# Shaping a minibinder for dihydroneopterin aldolase

The target, dihydroneopterin aldolase from Pseudomonadota: MYLHPKLADCRRIFIKNFRLDMEIGAYTHEKNKFQHVLVNIEFWVPLALNTPKNDELEEIVNHDFVRPGIQAIVARGHINLQETLCDAIVDLILQHPLVVATRVSTEKREVYPDCESAGVEVFRFKPE

The starting binder, 73 residues long: GSEEKLEKAYDKFAKPARKAKQKFQEYMRKLAENGGLSEEEQRKLQKELKKEAKKVIKAYQEYKEEKQKAAQQ

The two are predicted to dock like this:
């Protein structure tokens, strides 16, 4: 089964390769400088509330809240850990009342000279 | 019959879900404005949104159960 059974009646909504310039990292050499971070977001909403019949925007959950919400998180200041950033983004997405699950990944592209990136990823169902 | 139960479960889910969506959109708009919301205002609204979301998710689970029962008959 390629899809989790609890998501069978959901639409997947995504933002791919959202580029952030932000302060991140726990080491001294990472303070007071910006790094390139890529963020990937997926979330799921019930098809019952996300299947438009009149081609109108109010009939769906759109993704427009995601990027400004993430930028507000980043604007609070330096973040030490990718896990902290990733979890904060998950919390933002799950605040949306119609979201039932989300997958979020972050990756730093400047950590190792012989890797494209190093990152973390989490998937969460909204708590019952 | 079961069609009536399914329609009722849908309405218990759909109407409050649309209202909760509108409240979330308004909250996000206020959060993005210069001056924004104080930390106390944010915490209060986040708590209210969390309460609304729990009601919607519970009603959604009940709707899924009724939909599955209807499909098995």
């Amino acid at each position: 089964m390629y899809l989790h059974p609890k998501l069978a009646d959901c639409r997947r909504i995504f933002i791919k390769n959202f580029r952030l310039d932000m302060e991140i990292g726990a080491y001294t050499h990472e303070k007071n400088k910006f790094q390139h971070v890529l963020v990937n977001i997926e979330f799921w909403v019930p098809l019952a509330l996300n299947t438009p019949k009149n081609d109108e925007l109010e009939e769906i959950v759109n993704h427009d809240f995601v990027r400004p919400g993430i930028q507000a998180i980043v604007a609070r200041g330096h973040i030490n850990l990718q896990e902290t950033l990733c979890d904060a983004i998950v919390d933002l997405i799950l605040q949306h009342p119609l979201v039932v699950a989300t997958r979020v990944s972050t990756e730093k592209r400047e950590v190792y000279p012989d890797c494209e990136s190093a990152g973390v990823e989490v998937f969460r169902f909204k708590p019952e | 019959g079961s069609e009536e139960k399914l329609e009722k479960a849908y309405d218990k889910f759909a109407k409050p879900a649309r209202k909760a969506k509108q409240k979330f959109q308004e909250y996000m708009r206020k959060l993005a404005e210069n001056g924004g919301l104080s930390e106390e205002e944010q915490r209060k609204l986040q708590k209210e949104l969390k309460k609304e979301a729990k009601k919607v998710i519970k009603a959604y689970q009940e709707y899924k159960e009724e939909k599955q029962k209807a499909a098995q008959q």

The target site is largely nonpolar, running from Pro46, Ala48 and Leu49 past the loop residues Pro97 and Leu98 to Phe65, with polar groups at Glu58 and Gln95. The binder meets it with two helices. Every structure and outcome here is computed, and none is measured. Each variant makes one change to the best design so far.

## 1. Ala20Arg

Does Ala20Arg, in helix 1, leave predicted binding intact?

Result: No, it impairs it. Alanine rests against target Pro97, and arginine finds no additional partner. A long, charged side chain probably suits this nonpolar ring poorly, so alanine stays.

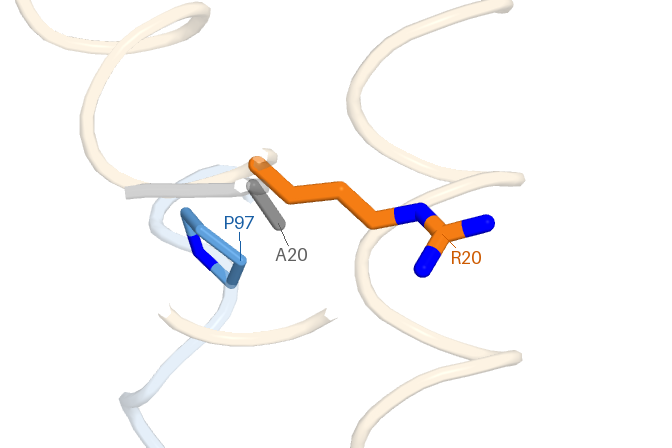
Ala20Arg beside target Pro97, with the old side chain gray, the new one orange and target residues blue. Here and below, any dashes link polar atoms that lie close in one sampled model; the description keeps to bonds found in a majority of the models.

## 2. Phe13Leu

Is the Phe13Leu variant predicted to bind worse than the best design so far?

Result: No, it is better, and the change is kept. On helix 1, phenylalanine touches target Pro46 and Leu49, while leucine touches only the latter. Elsewhere, binder Tyr27 gains a hydrogen bond to target Gln95, and contacts with target Val100 and Lys126 disappear. The smaller hydrophobic side chain may let the helices settle more favorably.

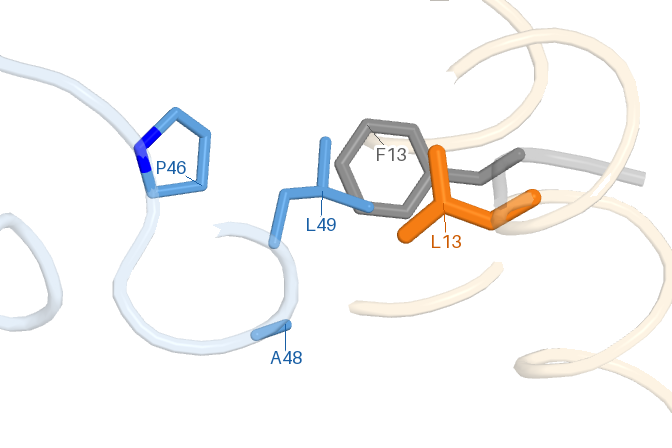
Phe13Leu with target Pro46, Ala48 and Leu49.

## 3. Met28Ile

What is the verdict on Met28Ile, in helix 1?

Result: Neutral in the prediction, so methionine remains. Methionine reaches target Phe65 and Leu92. The shorter isoleucine holds only Phe65, but new contacts elsewhere, with target Ala72 and Gln95, may compensate.

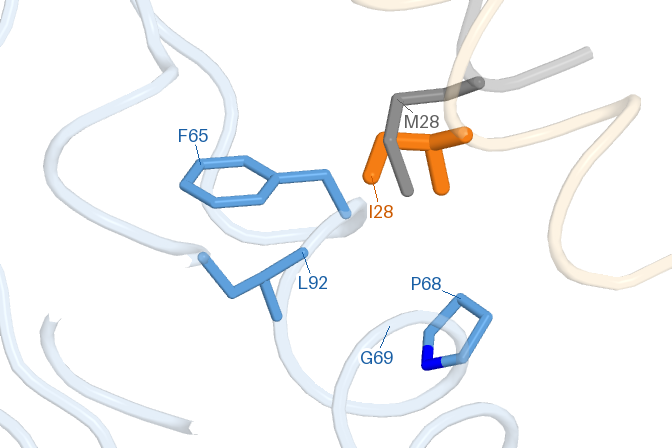
Met28Ile with target Phe65, Pro68, Gly69 and Leu92.

## 4. Ala20Glu

Is Ala20Glu tolerated without loss of predicted affinity?

Result: No, affinity is expected to fall, and alanine stays. Glutamate adds target Leu98 to the Pro97 contact, but the binder shifts, and its Tyr10 and Lys21 each lose a hydrogen bond to the target backbone. Since both charges fare poorly, this position probably prefers something small and uncharged.

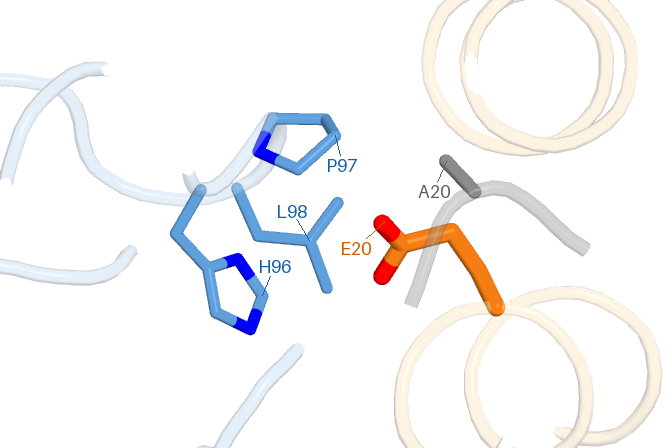
Ala20Glu with target His96, Pro97 and Leu98.

## 5. Tyr27Trp

Which label fits Tyr27Trp, in helix 1: beneficial, detrimental or neutral?

Result: Detrimental to modelled binding, so tyrosine is retained. Tryptophan lies against target Gln95 but lacks tyrosine's hydrogen bond to it. A well-placed hydroxyl seems to serve this amide better than a larger ring does.

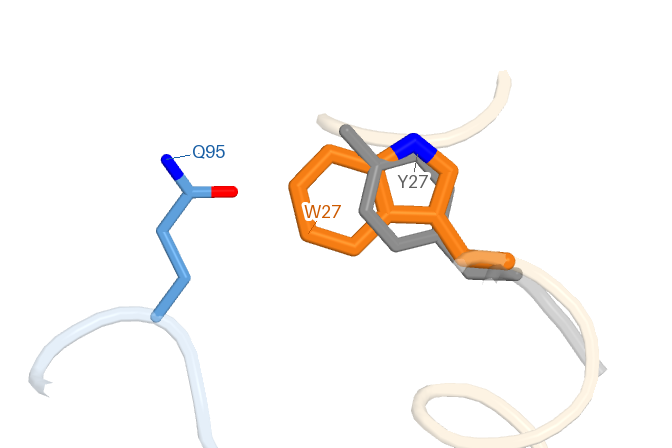
Tyr27Trp beside target Gln95.

## 6. Phe24Glu

Does Phe24Glu, in helix 1, leave predicted binding intact?

Result: No, it impairs it severely and is discarded. Phenylalanine spans target Phe65, Gln95, His96 and Pro97. Glutamate keeps only His96 and Pro97, and binder Tyr27 loses its hydrogen bond. The likely cost is replacing broad aromatic packing with a charge that prefers water.

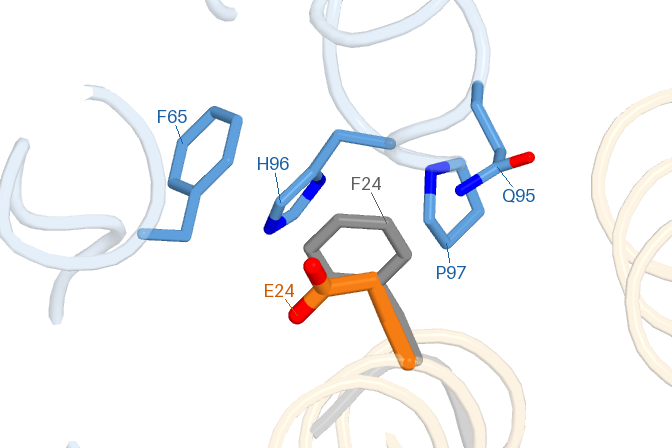
Phe24Glu with target Phe65, Gln95, His96 and Pro97.

## 7. Lys21Ile

Is the Lys21Ile variant predicted to bind worse than the best design so far?

Result: Yes, far worse, so lysine stays. From helix 1, lysine donates hydrogen bonds to the backbone of target Glu58 and Ile60. Isoleucine touches target Leu98, but its side chain has no donor, and nonpolar contact apparently cannot replace those bonds.

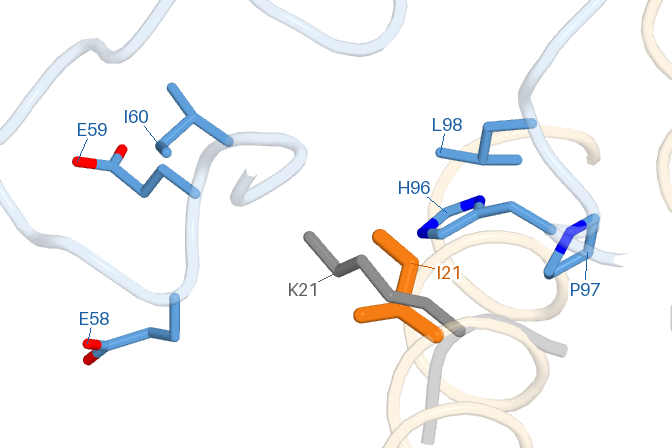
Lys21Ile with target residues including Glu58, Ile60 and Leu98.

## 8. Ala53Ile

What is the verdict on Ala53Ile, in helix 2?

Result: Strongly detrimental in the prediction, and alanine remains. Both residues touch target Pro97, but with isoleucine, binder Tyr10 and Tyr27 lose their hydrogen bonds to the target. The branched side chain may crowd the proline and disturb the fit farther away.

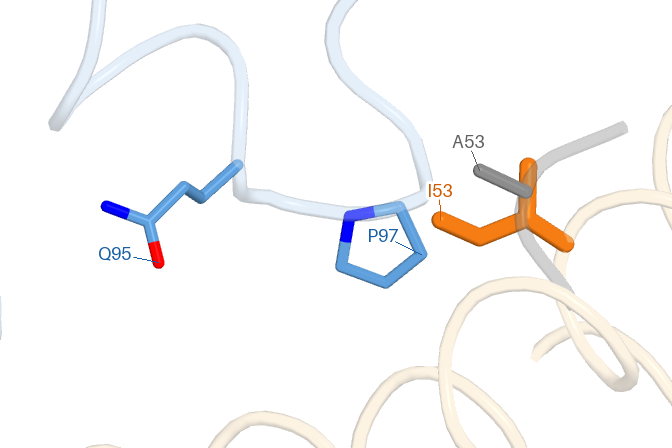
Ala53Ile with target Gln95 and Pro97.

## 9. Gln46Lys

Is Gln46Lys, in helix 2, tolerated without loss of predicted affinity?

Result: Yes, it even improves, and the change joins Phe13Leu. Both side chains merely graze target Gln95, so local contacts do not explain the gain. Elsewhere, binder Leu13, Lys21 and Leu49 pick up target Ala48, Val61 and Pro97, respectively. This may outweigh losing binder Tyr10's hydrogen bond and binder Ala17's contact with target Leu49.

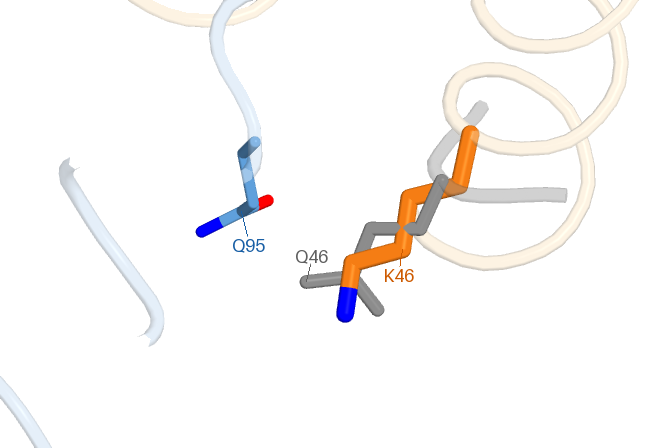
Gln46Lys beside target Gln95.

## 10. Met28Ile with Lys46

With Lys46 now in the binder, is Met28Ile beneficial, detrimental or neutral?

Result: Neutral again for computed binding, and methionine stays. Both side chains meet target Phe65, and the added contacts elsewhere with target Ala72 and Gln95 bring no clear benefit. Either hydrophobic residue seems adequate.

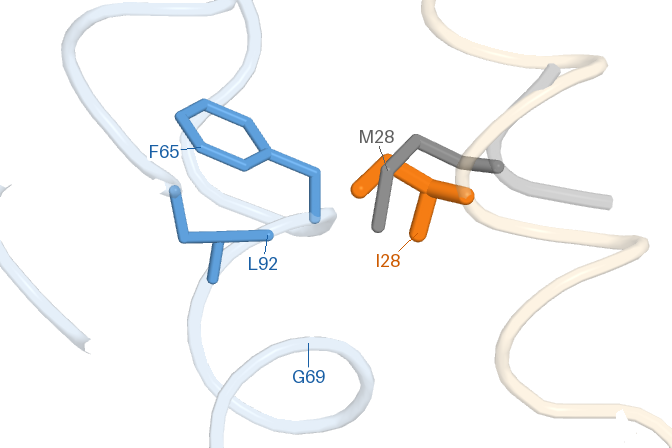
Met28Ile with target Phe65, Gly69 and Leu92.

## 11. Tyr60His

Does Tyr60His, in helix 2, leave predicted binding intact?

Result: No, it weakens it, so tyrosine is retained. Tyrosine covers target Pro46 and Leu49, whereas histidine reaches only Pro46. A salt bridge between binder Lys67 and target Asp9 also disappears. The smaller, more polar ring probably covers this hydrophobic patch less well.

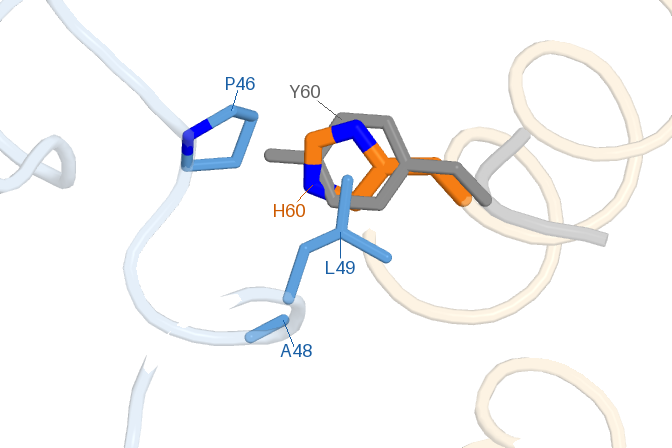
Tyr60His with target Pro46, Ala48 and Leu49.

## 12. Lys21Tyr

Is the Lys21Tyr variant predicted to bind worse than the best design so far?

Result: Yes, worse, and lysine stays. Tyrosine lies against target His96 and Leu98 but gives up the contact with target Val61 and the backbone hydrogen bonds. As with isoleucine, the loss points to the value of lysine's flexible reach and amino group.

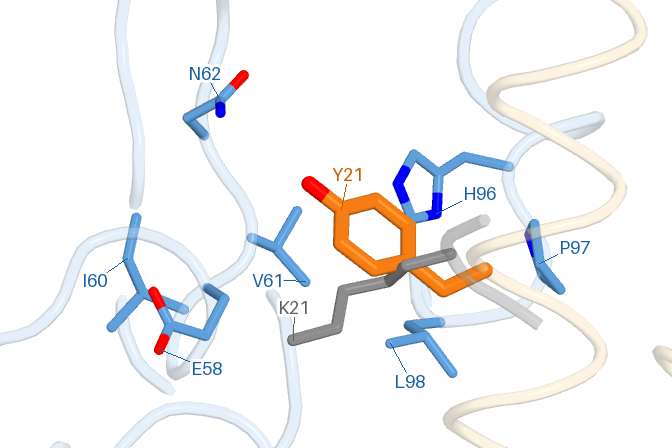
Lys21Tyr with target residues including Glu58, Ile60, Val61, His96 and Leu98.

## 13. Leu49Phe

What is the verdict on Leu49Phe, in the binder's helix 2?

Result: Detrimental to modelled binding, so leucine remains. Leucine sits against target Pro97, while phenylalanine only brushes that proline and target Gln95. The rigid ring may be the wrong shape for this space.

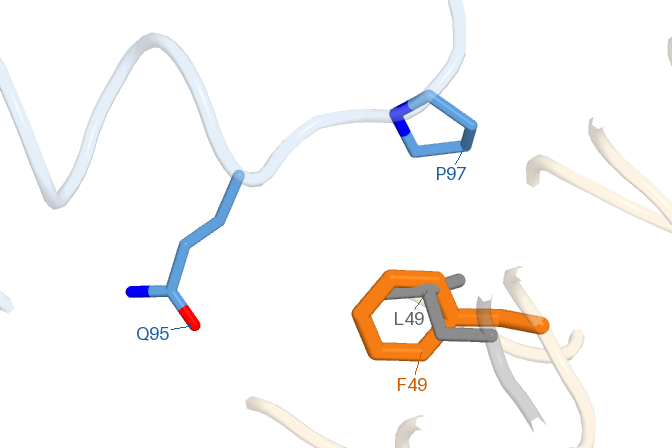
Leu49Phe with target Gln95 and Pro97.

## 14. Ala17Pro

Is Ala17Pro, in helix 1, tolerated without loss of predicted affinity?

Result: No, affinity is expected to drop, and alanine stays. Proline preserves the contact with target Leu98, but binder Tyr10 and Leu13 lose target Ala48, and binder Lys21 loses target Val61. Lacking a backbone hydrogen bond donor, proline may distort the helix that carries them.

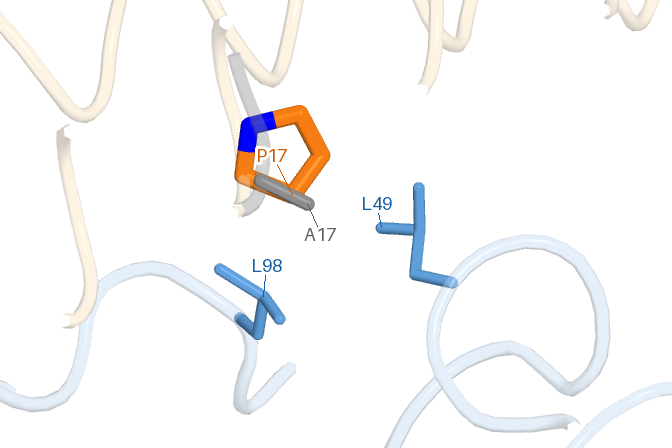
Ala17Pro with target Leu49 and Leu98.

## 15. Ile57Phe

Which label fits Ile57Phe, in helix 2: beneficial, detrimental or neutral?

Result: Beneficial in the prediction, and the change is kept. Isoleucine has no consistent partner on the target, whereas phenylalanine reaches target Pro46, Leu49, Leu98 and Val100. The ring appears to fill a hydrophobic hollow that isoleucine leaves open.

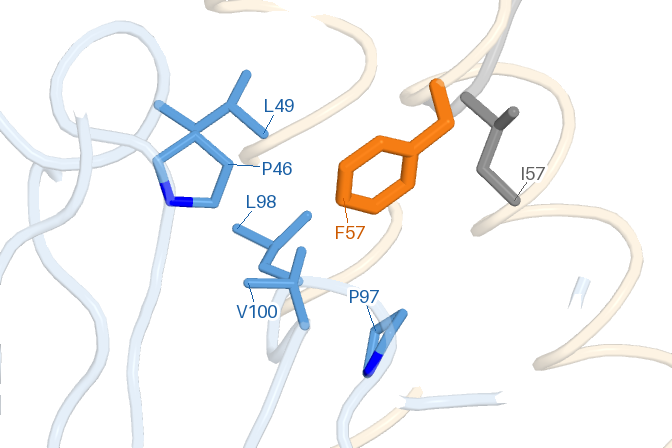
Ile57Phe with target Pro46, Leu49, Pro97, Leu98 and Val100.

## 16. Lys64Arg

Does Lys64Arg, in helix 2, leave predicted binding intact?

Result: Yes, essentially untouched, and lysine remains. Neither side chain makes lasting contact with the target, which probably explains why exchanging one positive charge for another matters little.

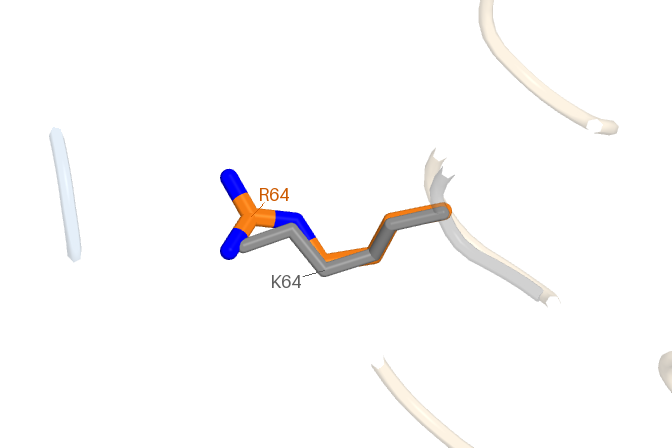
Lys64Arg, with no target residue near enough to be drawn.

## What this target wants from a binder

The best design overall carries Phe13Leu, Gln46Lys and Ile57Phe. It is predicted to bind far better than the starting design, and its interface is modelled with confidence.

Its sequence: GSEEKLEKAYDKLAKPARKAKQKFQEYMRKLAENGGLSEEEQRKLKKELKKEAKKVFKAYQEYKEEKQKAAQQ

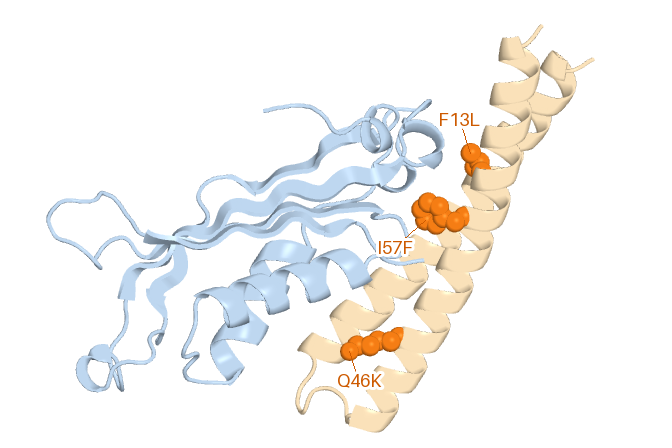
The final complex, with the target pale blue, the binder pale orange and the side chains changed by Phe13Leu, Gln46Lys and Ile57Phe as orange spheres.

The predictions favor aromatic rings over the broad nonpolar parts of the site: binder Phe24 between target Phe65 and Pro97, binder Phe57 among target Pro46, Leu49, Leu98 and Val100, and binder Tyr60 beside target Pro46. Rings do not help everywhere, since leucine outperforms phenylalanine at binder positions 13 and 49. Binder position 28 accepts methionine or isoleucine.

Among the binder's polar residues, the predictions favor Lys21 for hydrogen bonding to the target backbone at Glu58. Near target Gln95, they prefer tyrosine to tryptophan at binder position 27 and, for less clear reasons, lysine to glutamine at 46.

They also favor keeping alanine at binder positions 17, 20 and 53, which face the target's Pro97 and Leu98 loop. The changes to avoid are added bulk against that proline, charge at binder positions 20 and 24, proline within helix 1, and trading binder Lys21's hydrogen bonds for packing alone.